A binder for this bacterial HMA domain-containing protein has to satisfy two kinds of chemistry at once. The site sets long, positively charged arginines beside a methionine and small alanine and glycine residues, with polar loop side chains at its margin. An antibody must accommodate the charges while covering surface that offers little to grip.

Target sequence: MLKSVTLEVIGNQSIACQGCEQRIERMLKALPGVERARAKASNQRIDILYDASKQDLSAMAEHLGAAGYQTKVM

Starting antibody Fv: VH: EVQLVQSGGGLVKPGGSLRLSCAASGITLSGYFLSWVRQAPGKGLEWVSVIEPSDYAIYADSVKGRFTISRDNSKNTLYLQMNSLRAEDTAVYYCARLQYLPGSNAVFLYWGQGTLVTVSS VL: DIQMTQSPSSLSASVGDRVTITCRASQSNGGPLNWYQQKPGKAPKLLIYATSSLLSGVPSRFSGSGSETEFTLTISSLHPDDFATYYCQQSDYDLRFTFGQGTKVEIK

Folding the sequences together gives this model.
């Protein structure tokens, strides 16, 4: 079942540039079950479309945290 | 116990090739940024390459086109393929797993023991 | 790329002395600065991250400060265990990393 979620980047490290957006998108798209990912520096949001049978929100947030991005669900 | 155990160094003639390995135990390499850093004898630390969790790779200009960083997540192992070696590539090579700590960009937190590569005719 | 100029390149000091090491960055937008200690024959180890945050287990005699392009590592009272080479390190958001040239601290 495909689900969508929007995360807001919070904390000290922000999405600073287009290269940072692309790196976040590459990282998330490499995870099992992630269909689409879009990161935008302009609003500090990450939009994710994922298969909930293969991936869950806490795992995706943990991977973002390992890359220095603290997030909250909007 | 966290360990990054390195292998694959040695003596090689200019123009030759070597493949360095860095096998992890006690920590996972999958999903992390991994890096190689080298240190010429008596000299300082020099960053060589980093690989993203997506396998996207970035190289220092001095090695670009000659070195290839890669990983095998099923073996929990990081590699550095070094081709067209030169005398100035002589160094101790360290692998590292990078970590993001609060308020910082990536830091070199976990290091291997180092592997000596000597390029000499 | 950001270039890191570290000074001094070496120093000799006595146990109990206050030691200060300076690191200068070529640009002010390189982000937080980290400090590493390396003993002969060993891999480096992280001491300070985010300019001034001590890694857990690092003695409180170590401190870091600075902003923009100028950063310092201070050892308030030198111990025999502090005989080592110290490196500053910075990275930008595109993951290109730069180390300073190192400062060798010798205990005399």
């Amino acid at each position: 079942m495909l689900k969508s979620v929007t995360l807001e980047v919070i904390g000290n490290q922000s999405i600073a540039c287009q290269g940072c957006e692309q790196r976040i998108e590459r990282m998330l798209k490499a995870l099992p079950g992630v269909e689409r990912a879009r990161a935008k520096a302009s609003n500090q949001r990450i939009d994710i479309l994922y298969d909930a049978s293969k991936q869950d929100l806490s795992a995706m947030a943990e991977h973002l945290g390992a890359a220095g991005y603290q997030t909250k669900v909007m | 116990e966290v360990q990054l155990v390195q292998s694959g160094g040695g003596l090689v003639k200019p123009g030759g090739s070597l493949r360095l390995s860095c096998a992890a135990s006690g920590i996972t390499l999958s999903g992390y940024f991994l890096s190689w850093v080298r240190q010429a004898p008596g000299k300082g630390l020099e960053w060589v390459s980093v690989i993203e969790p997506s396998d996207y790779a970035i190289y220092a200009d001095s090695v670009k086109g000659r070195f290839t960083i890669s990983r095998d997540n099923s073996k929990n192992t990081l590699y550095l393929q070094m081709n067209s070696l030169r005398a100035e590539d002589t160094a101790v090579y360290y692998c590292a797993r990078l970590q993001y700590l609060p308020g910082s960009n990536a830091v070199f937190l976990y290091w291997g023991q180092g592997t000596l590569v000597t390029v000499s005719s | 790329d950001i270039q890191m100029t570290q000074s001094p390149s070496s120093l000799s000091a006595s146990v109990g002395d206050r030691v200060t090491i300076t690191c200068r960055a070529s640009q002010s937008n390189g982000g937080p600065l980290n400090w590493y200690q390396q003993k002969p024959g060993k891999a480096p180890k992280l001491l300070i991250y985010a300019t001034s945050s001590l890694l857990s287990g690092v003695p409180s005699r170590f401190s870091g400060s600075g902003s923009e392009t100028e950063f310092t590592l201070t050892i308030s009272s030198l111990h025999p265990d502090d005989f080592a080479t110290y490196y500053c390190q910075q990275s930008d958001y595109d993951l290109r990393f730069t180390f300073g040239q190192g400062t060798k601290v010798e205990i005399k």

Every structure and binding outcome here is computed, not measured. Residues are numbered sequentially along each chain, rather than by an antibody convention.

Initially, heavy Glu52 forms a salt bridge with target Arg26, which heavy Ser54 and Tyr56 also touch. Heavy Phe33, heavy Glu52 and light Leu95 surround target Arg23, while heavy Pro53 meets target Met27. Each candidate modifies the template, meaning the best design so far.

## Candidate 1

Heavy Y32H replaces a CDR-H1 tyrosine that has no lasting contact with the target. Predicted binding is improved, and the change is kept.

The histidine makes no consistent contact either, although light Tyr93 now touches target Cys17. The contacts offer no clear explanation for the gain.

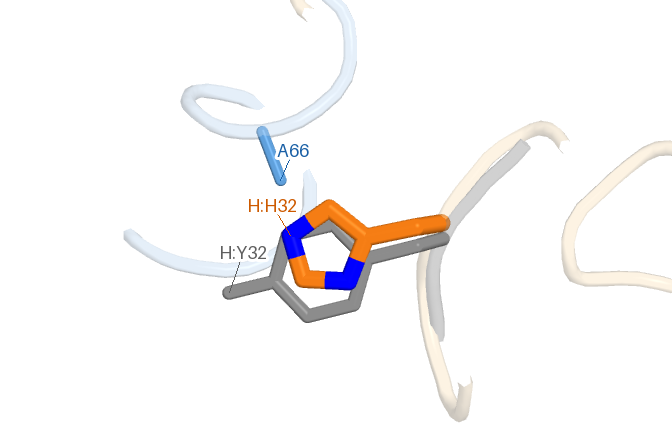
Heavy Y32H near target Ala66, with the old side chain in gray, the new one in orange and the target in blue. Throughout, dashed lines are the polar contacts of just the one model drawn; the text goes by what most predictions agree on, which may be fewer bonds.

## Candidate 2

Heavy Y100F and N105L both alter CDR-H3, where Tyr100 rests against target Gln13, Ala67 and Gly68, and Asn105 grazes Gln13. The modelled interface improves, so both changes enter the template.

Heavy Phe100 keeps the Ala67 and Gly68 contacts, while heavy Leu105 only brushes Gln13. Less polar side chains may be cheaper to bury here, but neither change can be credited alone.

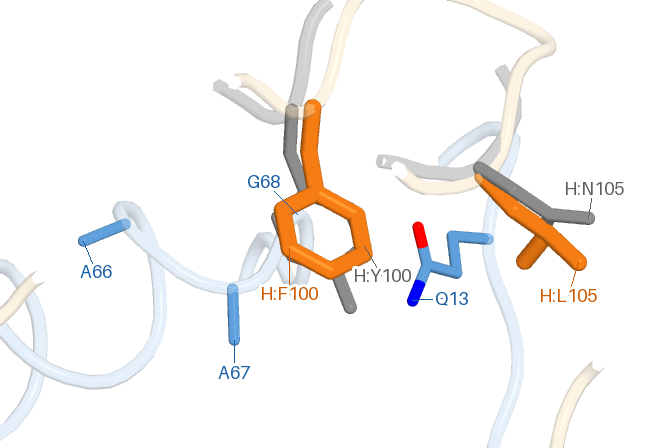
Heavy Y100F and N105L with target Gln13, Ala66, Ala67 and Gly68.

## Candidate 3

Heavy S54W and Y56Q replace two CDR-H2 residues lying against target Arg26. Predicted binding is much weaker, and the template stands.

No reliable bound arrangement emerges, so new contacts cannot be read. Tryptophan may crowd the target helix, or glutamine may be a poor substitute for a ring beside arginine.

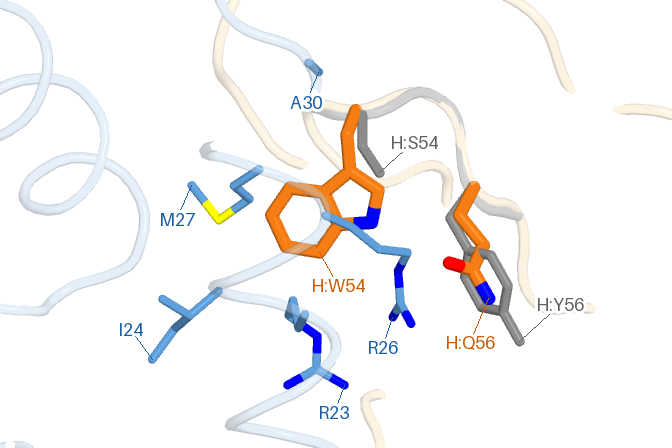
Heavy S54W and Y56Q overlaid on the template's pose, with target Arg23, Arg26, Met27 and Ala30.

## Candidate 4

Heavy F33G removes a CDR-H1 ring that touches target Arg23, Met27 and Ala67, while heavy L105F enlarges a residue skimming target Gln13. The pair scores far below the template and is dropped.

The antibody's placement becomes uncertain. Losing a ring that bridges the target's helices is a plausible cause, though the change at heavy 105 may contribute.

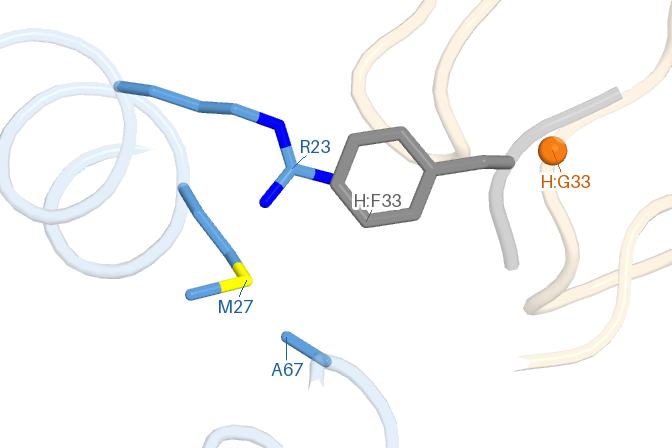
Heavy F33G with target Arg23, Met27 and Ala67.

## Candidate 5

Heavy F100D puts an aspartate where phenylalanine covers target Ala67 and Gly68. Predicted binding is sharply reduced, so phenylalanine stays.

The prediction gives no dependable pose. A short, charged side chain probably cannot cover this patch, and alanine and glycine offer no positive charge to repay its loss of water.

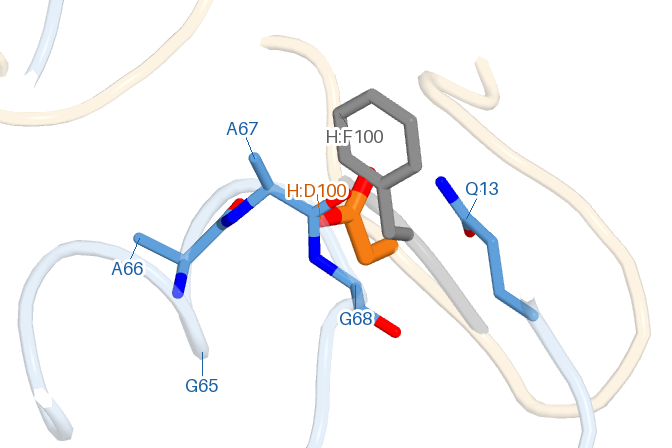
Heavy F100D overlaid on the template's pose, with target Gln13, Ala67 and Gly68.

## Candidate 6

Heavy G31S in CDR-H1 joins light S91G and D94E in CDR-L3. Heavy Gly31 lightly touches target His63 and Ala66, light Ser91 has no regular contact, and light Asp94 grazes target Arg23. This candidate is predicted to bind more tightly and becomes the template.

Heavy Ser31 and light Gly91 behave like their predecessors. Light Glu94 brushes target Cys17, Gly19 and Arg23, and heavy Leu105 now settles against target Gln13. The longer acid or a subtle loop adjustment could help, but the effects cannot be separated.

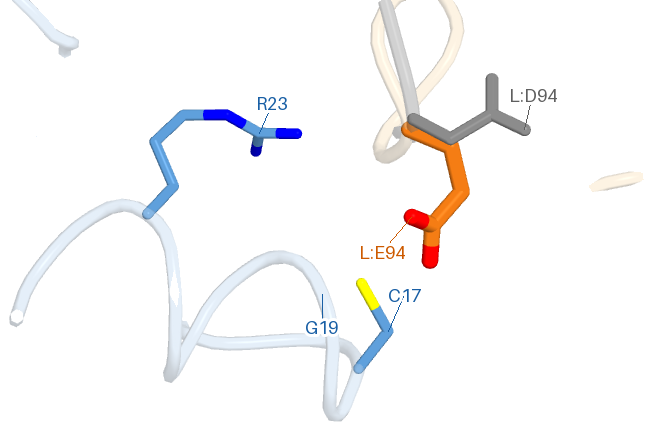
Light D94E with target Cys17, Gly19 and Arg23.

## Candidate 7

Heavy F100Y restores a hydroxyl to the ring now touching target Gln13, Ala67 and Gly68, and heavy L105G removes the leucine side chain beside Gln13. The modelled interface deteriorates markedly, and neither change is kept.

Heavy Tyr100 has the same partners as phenylalanine, but heavy Gly105 hardly reaches Gln13. Lost packing and a floppier loop may be responsible, with a possible cost from the hydroxyl too.

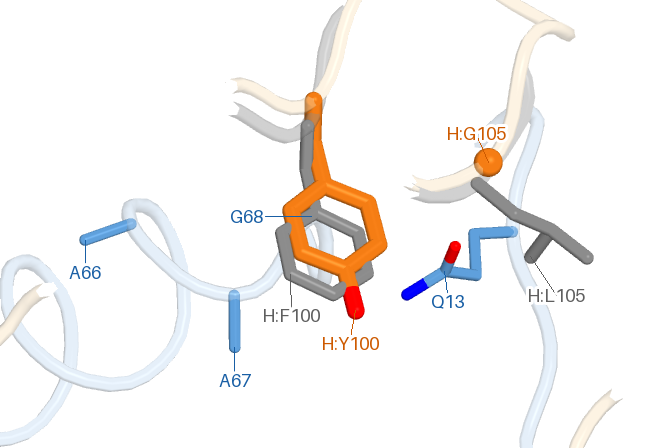
Heavy F100Y and L105G with target Gln13, Ala66, Ala67 and Gly68.

## Candidate 8

Here heavy F100Y, over target Gln13, Ala67 and Gly68, is paired with light Y93D. In CDR-L3, light Tyr93 leans on target Ala16 and Cys20 and makes a backbone hydrogen bond to Arg23. Predicted binding is far weaker, leaving the template in place.

Heavy Tyr100 retains the ring's contacts. Light Asp93 keeps Cys20 and the hydrogen bond but loses Ala16. An acid probably suits this nonpolar spot poorly, although the heavy change could share the blame.

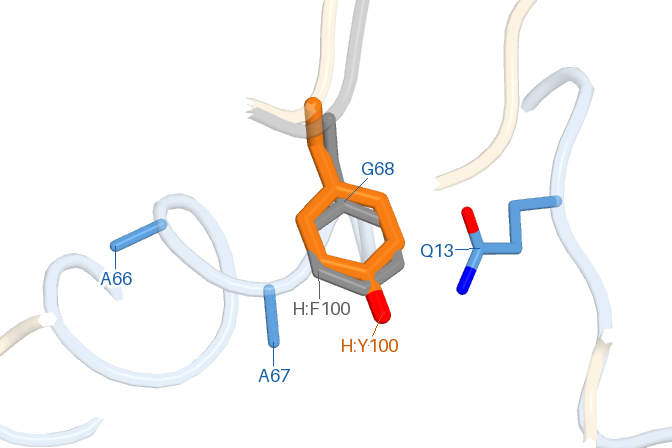
Heavy F100Y with target Gln13, Ala66, Ala67 and Gly68.

## Candidate 9

Heavy Y56F takes the hydroxyl off a ring touching target Arg26, and light F97Y adds one to a CDR-L3 residue without stable target contact. The result scores well below the template and is set aside.

The complex has no trustworthy geometry. Heavy Tyr56 may need its hydroxyl, or light Tyr97 may disturb the antibody's own packing; the contacts cannot settle it.

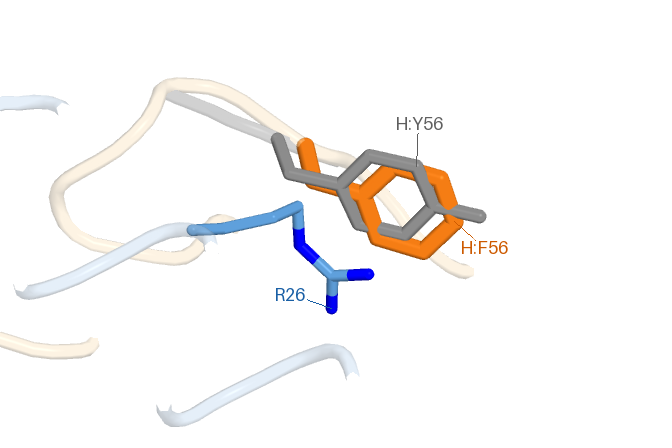
Heavy Y56F with target Arg26.

## Candidate 10

Light Y93L swaps the ring on target Ala16 and Cys20 for a branched, nonpolar side chain. Predicted binding is greatly reduced, and tyrosine is retained.

Leucine preserves those contacts and the backbone hydrogen bond to target Arg23, and even adds Cys17. However, heavy Phe100 and Leu105 both lose their packing against target Gln13. The tyrosine may therefore help orient the whole antibody.

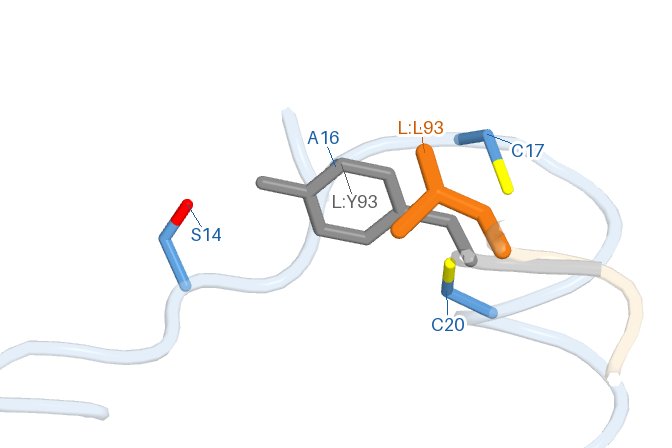
Light Y93L with target Ser14, Ala16, Cys17 and Cys20.

## Candidate 11

Heavy F100G deletes the ring covering target Gln13, Ala67 and Gly68, while light E94A trims the acid skirting target Cys17, Gly19 and Arg23. This design is predicted to bind much more weakly and is discarded.

No convincing pose is found. As with aspartate at heavy 100, the missing ring is a likely cause, though losing the light chain's charge may also matter.

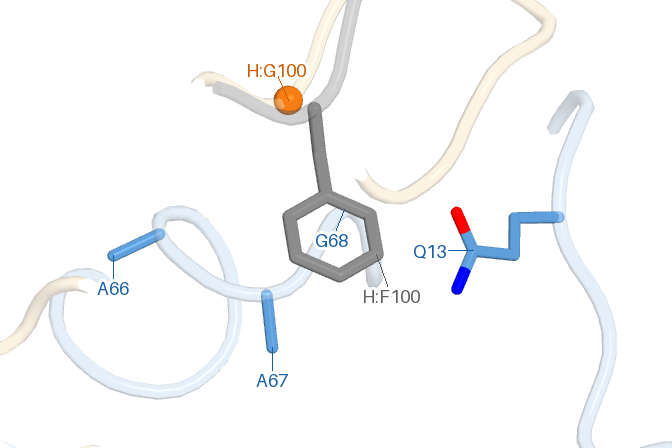
Heavy F100G overlaid on the template's pose, with target Gln13, Ala66, Ala67 and Gly68.

## Candidate 12

Heavy F33Y adds a hydroxyl to the ring nestled among target Arg23, Met27 and Ala67. The modelled interface deteriorates severely, so the template keeps phenylalanine.

This small addition leaves the binding mode unresolved. The position may lack either room for a hydroxyl or a hydrogen-bond partner for it.

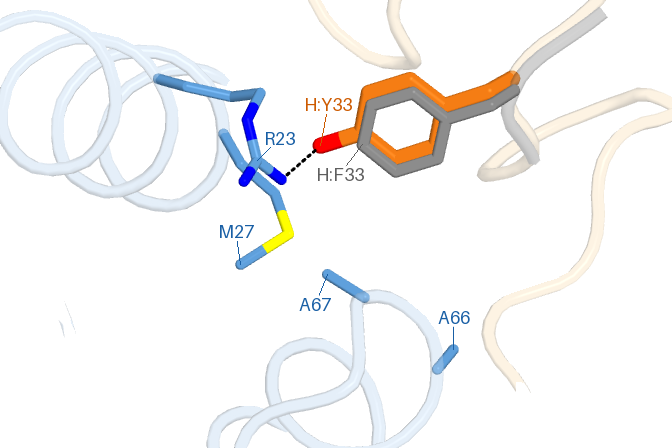
Heavy F33Y with target Arg23, Met27, Ala66 and Ala67.

## Candidate 13

Heavy L105W places a bulky indole where leucine sits against target Gln13. It scores far below the template and is not carried forward.

Tryptophan makes only glancing contact with Gln13, while light Tyr93 picks up target Cys17. The rigid ring system presumably cannot fit as leucine does.

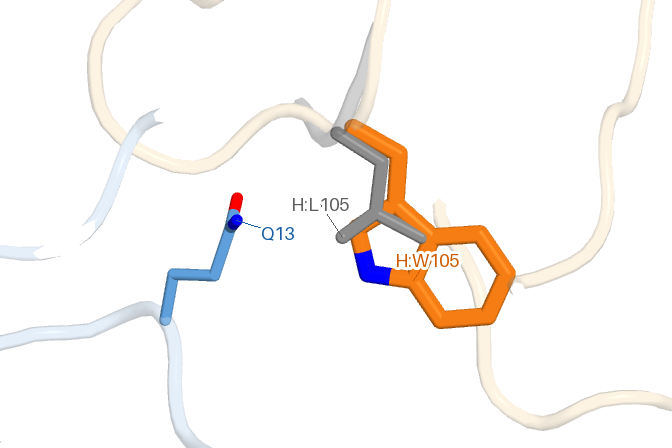
Heavy L105W with target Gln13.

## Candidate 14

Heavy Y56W enlarges the ring on target Arg26, and heavy F100W enlarges the one on target Gln13, Ala67 and Gly68. Light L95Q makes a CDR-L3 contact with target Arg23 polar. Predicted binding is much weaker, and all three are dropped.

The antibody cannot be placed with confidence. Crowding by either tryptophan, or loss of leucine's nonpolar contact, could explain this.

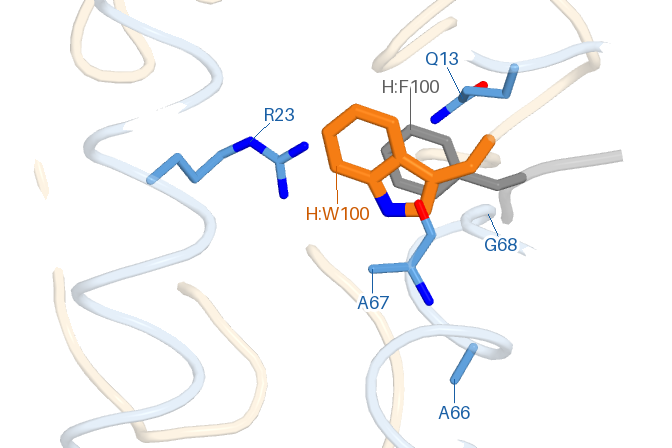
Heavy F100W with target Gln13, Arg23, Ala67 and Gly68.

## Candidate 15

Heavy H32T replaces a histidine with no persistent target contact, and heavy G103F adds a ring where CDR-H3 only just reaches target Asn12. Predicted binding is stronger, and both changes are adopted.

Heavy Thr32 still has no steady partner, but heavy Phe103 lies against Asn12. A ring can cover asparagine's flat amide, making this a plausible source of the gain, though threonine may help indirectly.

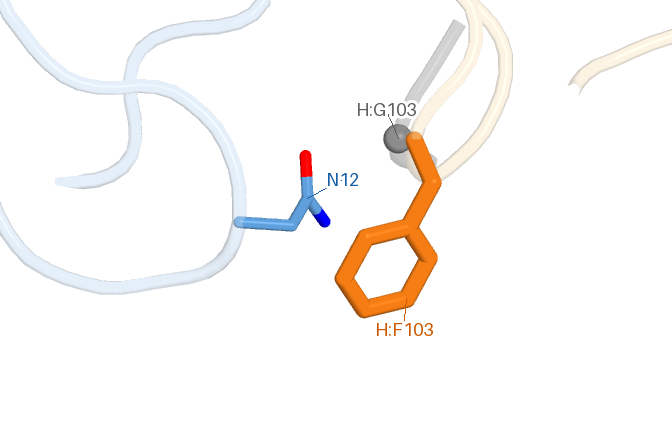
Heavy G103F with target Asn12.

## What the target asks for

Candidate 15 is the best design overall, with predicted binding far stronger than at the start. It carries heavy G31S, Y32T, Y100F, G103F and N105L, plus light S91G and D94E.

Its sequence: VH: EVQLVQSGGGLVKPGGSLRLSCAASGITLSSTFLSWVRQAPGKGLEWVSVIEPSDYAIYADSVKGRFTISRDNSKNTLYLQMNSLRAEDTAVYYCARLQFLPFSLAVFLYWGQGTLVTVSS VL: DIQMTQSPSSLSASVGDRVTITCRASQSNGGPLNWYQQKPGKAPKLLIYATSSLLSGVPSRFSGSGSETEFTLTISSLHPDDFATYYCQQGDYELRFTFGQGTKVEIK

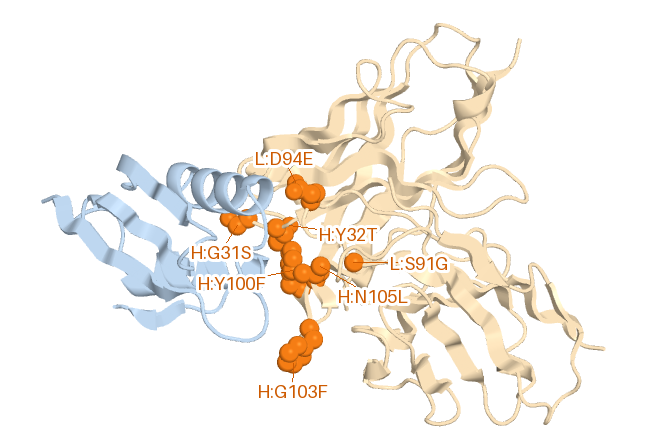
The final complex, with the target in pale blue, the binder in pale orange and side chains that differ from the start as orange spheres.

The predictions favor phenylalanine at heavy 33, against target Arg23, Met27 and Ala67, and at heavy 100, over target Gln13, Ala67 and Gly68. They also favor tyrosine at light 93, beside target Ala16 and Cys20.

In the final model, heavy Glu52 forms salt bridges with target Arg23 and Arg26, supported along that helix by heavy Pro53, Ser54 and Tyr56 and light Leu95. None of these is tested alone. At the target's Asn12 and Gln13 loop, the predictions favor leucine at heavy 105 and, more tentatively, a ring at heavy 103.

They argue against an acid at heavy 100, a hydroxyl on the heavy 33 ring, tryptophan at heavy 105 and loss of the light 93 ring. Overall, they favor an acid facing the arginines, surrounded by closely fitted aromatic and nonpolar side chains.